Side-chain preferences of a minibinder against a Halobacterial output domain-containing protein

The starting design is a helical minibinder of 85 residues that rests its first and third helices against a Halobacterial output domain-containing protein from Halorubrum. Nothing here has been measured: all structures and effects on binding are a model's predictions.

The target sequence, possibly a single domain of the protein, is: MSSVTAESGGHEAISETVRVEHGDADLSPSRAVIEAVAGAAGVDPVDLADEAGVVLYDYVDLDALDTLVAGHSGSGVDISLSVAGYEVSVDATAAVAERTR

The starting binder is: PTEAERARMRRQRRLYRRALQLLTLMELEAEGDEQLQEYVREAQRILRAVKRLGPESEAARPHFELLERQLPIWREYLREVMARQ

Here is the predicted structure of the unmutated complex.
């Protein structure tokens, strides 16, 4: 089971931060990124491409991302990406996405 | 390459990347759902063949014609699986 946490905290909807854990949730980092960006976009992950126009493979090789995170688990890797108007960070435990306007 | 060839290459690249994104989602949800497991195997088979032939190649075109028909089916089934959770 994946866990999705919206961290807006009652703020205006112009910026939303979504955190998706992947370490203990039997979830790949790449899947966590898709879910985090979909959450920040306000769409279901299955609709991310069709409704939000976001295809992550246009911006990052998700297979390479998974390999990189797996190869550095426990060493504190932190990856930062700009994807289609979202700022995304990935470490050994979670993916976090935030709409940048 | 001709304009027609460039257009085909663009369509294939776009569909390839969309299919990879959907497969990433499907793989995790497939545990516990036999129909989704079959769709994952089907997608992996097709995408492996596409990767071998070259995603932008003319030789991969029949595989992309199949993907175009299957992606909506896989997506709608995955939506139902995820909604049951």
């Amino acid at each position: 089971m994946s866990s999705v946490t919206a961290e807006s905290g009652g703020h205006e909807a112009i910026s939303e931060t979504v955190r998706v854990e992947h370490g203990d949730a039997d979830l790949s980092p790449s899947r966590a990124v898709i879910e985090a960006v979909a959450g920040a976009a306000g769409v279901d992950p299955v609709d991310l491409a069709d409704e939000a126009g976001v295809v992550l493979y246009d911006y990052v090789d998700l297979d390479a991302l998974d390999t990189l995170v797996a190869g550095h688990s426990g060493s504190g890797v932190d990856i930062s990406l700009s994807v289609a108007g979202y700022e995304v960070s990935v470490d050994a435990t979670a993916a976090v996405a935030e709409r940048t306007r | 390459p001709t304009e027609a060839e460039r257009a085909r290459m663009r369509r294939q690249r776009r569909l390839y990347r969309r299919a990879l994104q959907l497969l990433t989602l499907m793989e995790l949800e497939a545990e516990g759902d036999e129909q989704l497991q079959e769709y994952v195997r089907e997608a992996q088979r097709i995408l492996r063949a596409v990767k071998r032939l070259g995603p932008e190649s003319e030789a991969a075109r029949p595989h992309f014609e199949l993907l175009e028909r299957q992606l909506p089916i896989w997506r709608e089934y995955l939506r139902e699986v995820m909604a049951r959770q």

Helix 1 supplies most of the interface. Its L25 lies against a largely nonpolar target patch around I34, P45 and V46, and its Q21 hydrogen-bonds to the backbone at target V54 and L56. Helix 3 covers target V46 with R75, L78 and R79. Around these contacts, the binder forms salt bridges with target R31, D47, D50 and D58. Each mutant is built on, and compared with, the best design so far, called the incumbent.

The first mutant carries R18→W in helix 1, replacing an arginine that touches target A49 and V55 and pairs with D50. Predicted affinity falls sharply, and the change is dropped. The model cannot place this binder reliably, perhaps because the bulky indole does not fit where the flexible arginine lay.

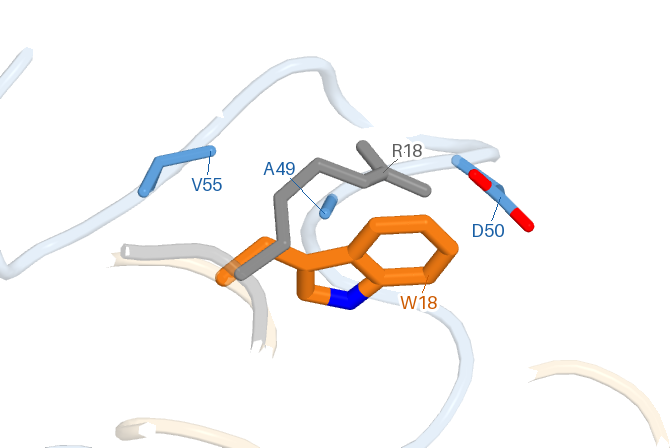
Binder R18→W beside target A49, D50 and V55, with the old side chain gray, the new one orange and target residues blue. In every panel, a dashed line is a polar contact in that particular model; the description keeps to bonds found in a majority of the models.

L25→E puts a carboxylate in place of the leucine lying against target R31, I34, P45 and V46. By the model, this mutant is far less likely to bind. No dependable pose emerges, plausibly because burying a charge on this patch is costly.

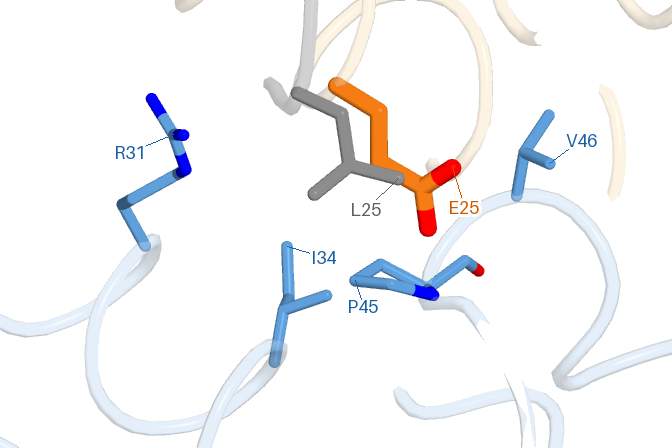
Binder L25→E with target R31, I34, P45 and V46.

Further along helix 1, E29→W replaces a glutamate that forms a salt bridge with target R31. The modelled interface deteriorates, so the starting design stays. The tryptophan touches target M1 instead, and binder L25 also loses contact with R31, suggesting that the large ring disturbs local packing.

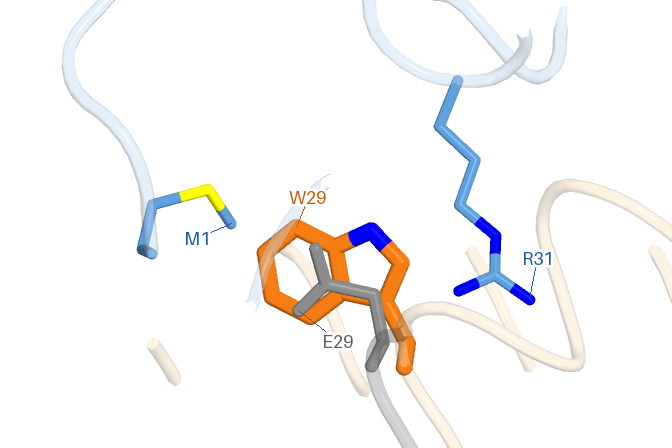
Binder E29→W with target M1 and R31.

L28→G removes a helix 1 side chain that leans on target R31. Predicted affinity rises substantially, and this mutant becomes the incumbent. Glycine only grazes R31, so no new contact explains the gain; the leucine may have been a poor match for its polar surroundings.

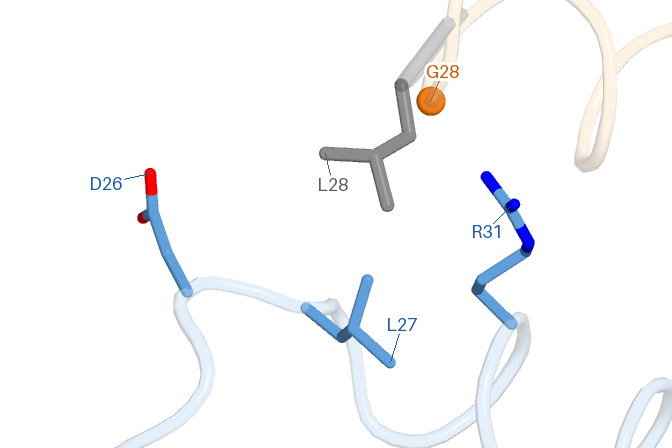
Binder L28→G near target D26, L27 and R31.

In helix 2, Q37→E adds a charge at a position with no consistent target contact. The mutant scores far below the incumbent. Its placement on the target becomes uncertain, for reasons the contacts do not reveal.

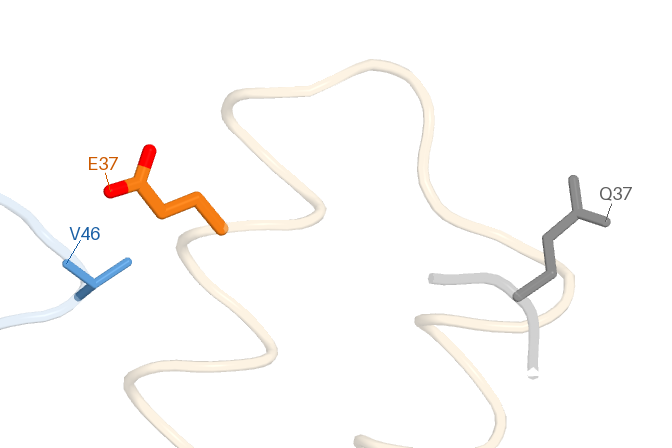
Binder Q37→E, overlaid on the earlier design's pose, with target V46.

R18→H exchanges the arginine that, in the incumbent, pairs with target D50 and touches V55. Predicted affinity is about the same, and arginine is retained. Histidine rests against target A49 without the salt bridge, which suggests that tryptophan's difficulty here was bulk more than lost charge.

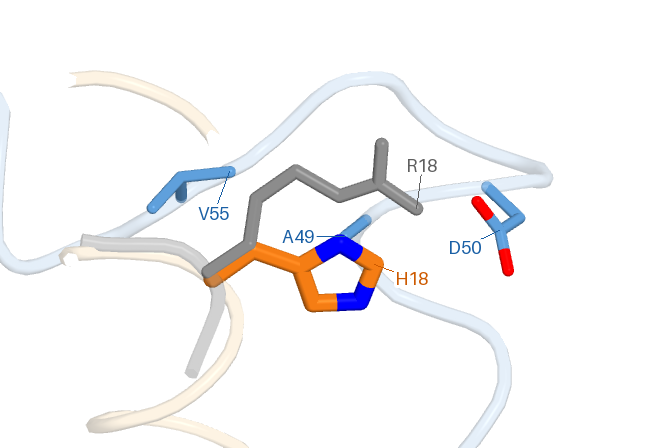
Binder R18→H with target A49, D50 and V55.

G28→E restores a side chain where glycine scarcely reaches target R31. The mutant scores level with the incumbent and is not adopted. Glutamate contacts R31 and hydrogen-bonds to target S28, so there appears to be room here for a polar side chain.

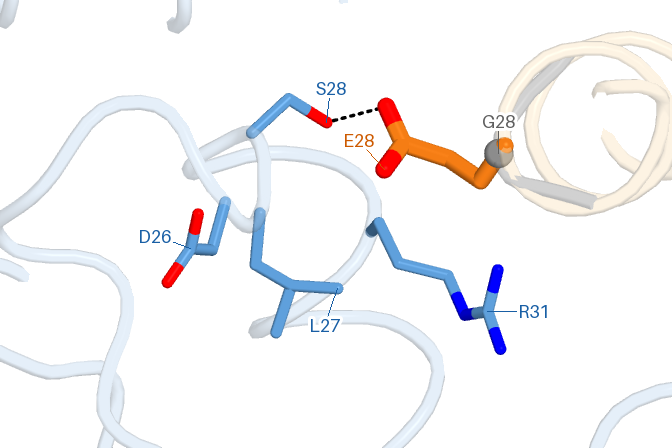
Binder G28→E with target D26, L27, S28 and R31.

L20→K alters the helix 1 leucine that sits against target Y57. The modelled interaction holds steady, and leucine stays. Lysine keeps the Y57 contact and adds a salt bridge to target D63, whose benefit may be offset by the cost of desolvating the charges.

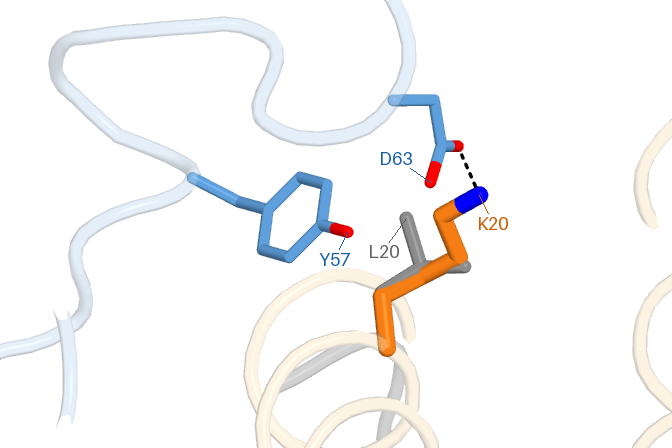
Binder L20→K with target Y57 and D63.

G28→D places a shorter acid at the glycine bordering target R31. By the model, binding is about as likely as before, and glycine remains. Aspartate touches R31 and hydrogen-bonds to both the side chain and backbone of target S28, while binder R18 regains contact with target A49. The new hydrogen bonds may merely replace ones made with water.

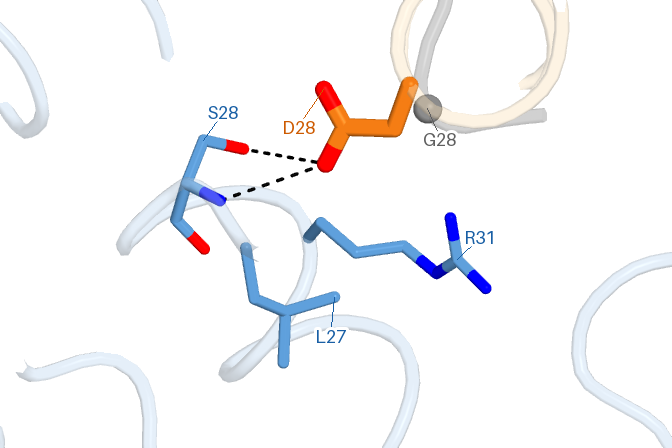
Binder G28→D with target L27, S28 and R31.

In helix 3, R79→H replaces an arginine that covers target V46 and pairs with D47. Predicted affinity hardly moves, leaving the incumbent in place. Histidine still meets V46 and hydrogen-bonds to D47, apparently an adequate substitute for the salt bridge.

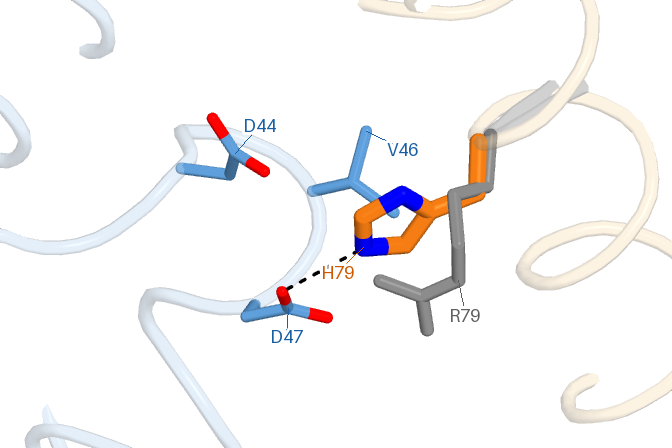
Binder R79→H with target D44, V46 and D47.

R17→F puts an aromatic ring where a helix 1 arginine lies along target Y57 and forms a salt bridge with D58. The modelled interface is comparable, and the change is not kept. Phenylalanine touches both residues, implying that packing may matter more than charge here.

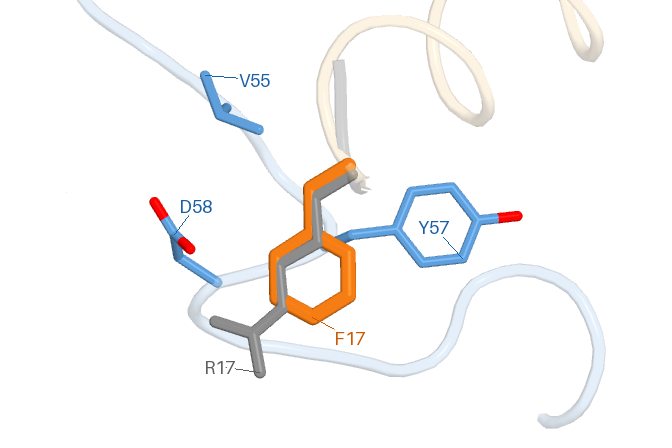
Binder R17→F with target V55, Y57 and D58.

E29→Q neutralizes the glutamate paired with target R31. The mutant scores alongside the incumbent without displacing it. Glutamine stays against R31 with no salt bridge, so loss of charge alone probably does not explain the result with tryptophan.

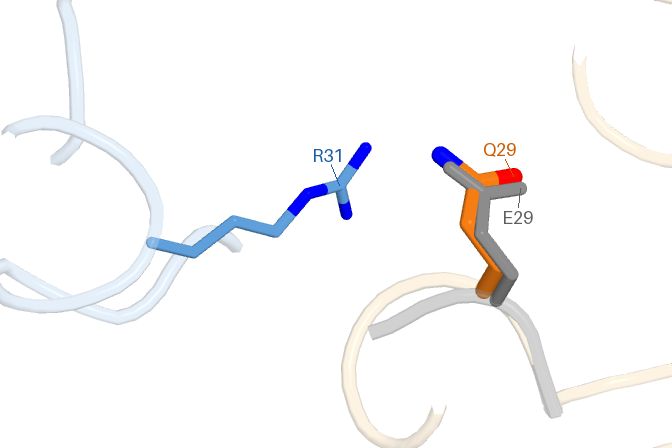
Binder E29→Q with target R31.

T24→V swaps a hydroxyl for a methyl group on a helix 1 residue that, in the incumbent, touches target S30, R31 and I34. The modelled interaction gets stronger, and this mutant, which also carries G28, becomes the incumbent. Valine meets the same residues, so the gain likely reflects a better nonpolar match to I34 within nearly the same shape.

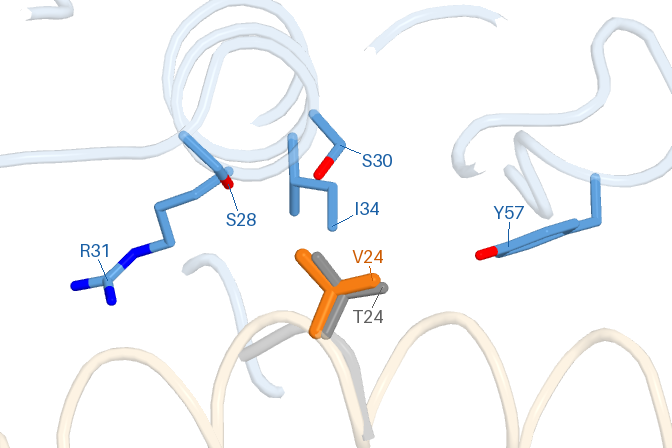
Binder T24→V with target S28, S30, R31, I34 and Y57.

L25→K brings a positive charge to the leucine's site against target R31, I34, P45 and V46. Predicted affinity falls steeply, and leucine is kept. As with glutamate, the model finds no convincing arrangement, consistent with a site that needs a hydrophobic side chain and rejects either charge.

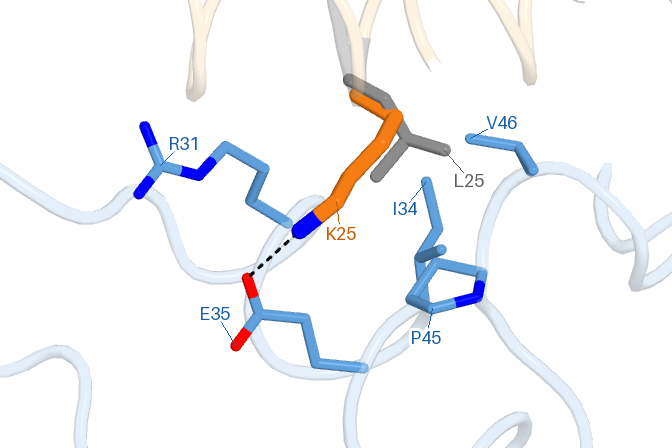
Binder L25→K with target R31, I34, E35, P45 and V46.

R75→H changes the helix 3 arginine that touches target V46 and pairs with D50. The mutant is about equally likely to bind, by the model, and is set aside. Histidine keeps the V46 contact and hydrogen-bonds to that residue's backbone and to target D47, while binder E29 loses contact with target R31. These gains and losses may roughly cancel.

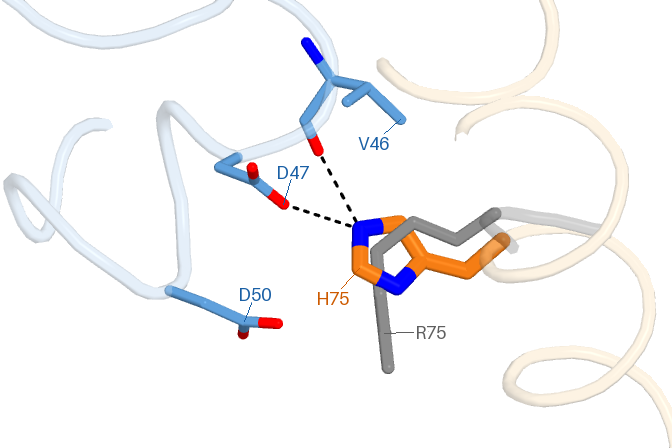
Binder R75→H with target V46, D47 and D50.

Q21→N shortens the glutamine that touches target I34 and hydrogen-bonds to the backbone of V54 and L56. The modelled interface deteriorates severely, and the change is discarded. No reliable pose is found; one methylene shorter, the amide probably cannot reach its backbone partners.

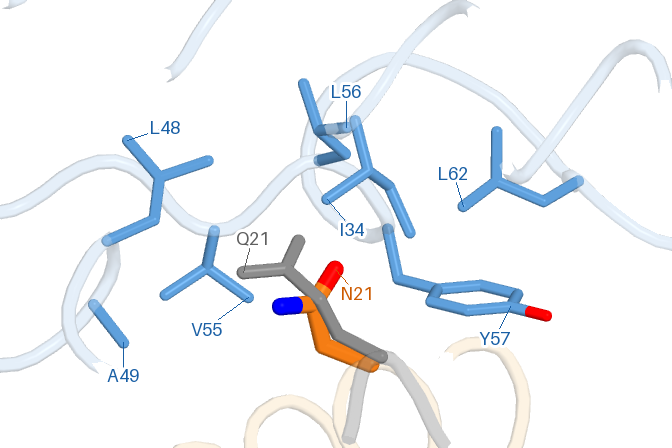
Binder Q21→N with target I34, L48, A49, V55, L56, Y57 and L62.

G28→E, now alongside V24, again replaces the glycine that grazes target R31. Predicted affinity is essentially unchanged, and the incumbent stands. Glutamate again contacts R31 and hydrogen-bonds to target S28. Binder R14 and Q21 gain contacts with target V55 and L56, respectively, while binder E29 loses R31, an apparently even exchange.

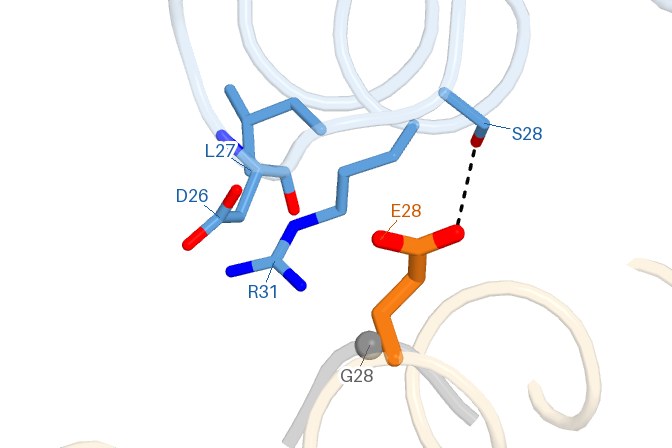
Binder G28→E in the V24 background, with target D26, L27, S28 and R31.

The best design overall combines L28→G with T24→V. It has a confidently modelled interface and is predicted to be far more likely to bind than the starting design. Its sequence is: PTEAERARMRRQRRLYRRALQLLVLMEGEAEGDEQLQEYVREAQRILRAVKRLGPESEAARPHFELLERQLPIWREYLREVMARQ

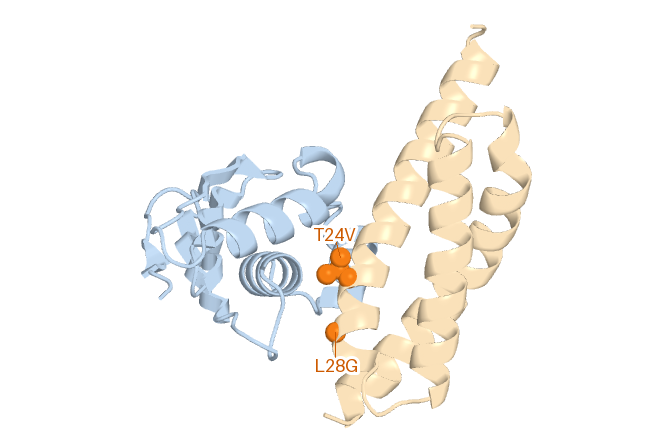
The final complex, with the target pale blue, the binder pale orange and the changes T24→V and L28→G marked by orange spheres.

The predictions favor a binder anchored by the middle of helix 1. Position 21 calls for glutamine, long enough to reach the backbone of target V54 and L56, and position 25 for a hydrophobe such as leucine against target I34, P45 and V46. Valine is preferred to threonine at 24, while at 28 glycine or an acidic residue is preferred to leucine.

The surrounding binder positions are more permissive. Residues 17 and 20 cover target Y57, and 75, 78 and 79 cover target V46. Salt bridges from 17, 18, 29, 75 and 79 can each be given up singly at little predicted cost when a suitable replacement keeps local contact, and extra polar bonds bring no clear gain. The model disfavors a charge at 25, a shorter amide at 21, tryptophan at 18 or 29 and, for reasons that remain unclear, glutamate at 37.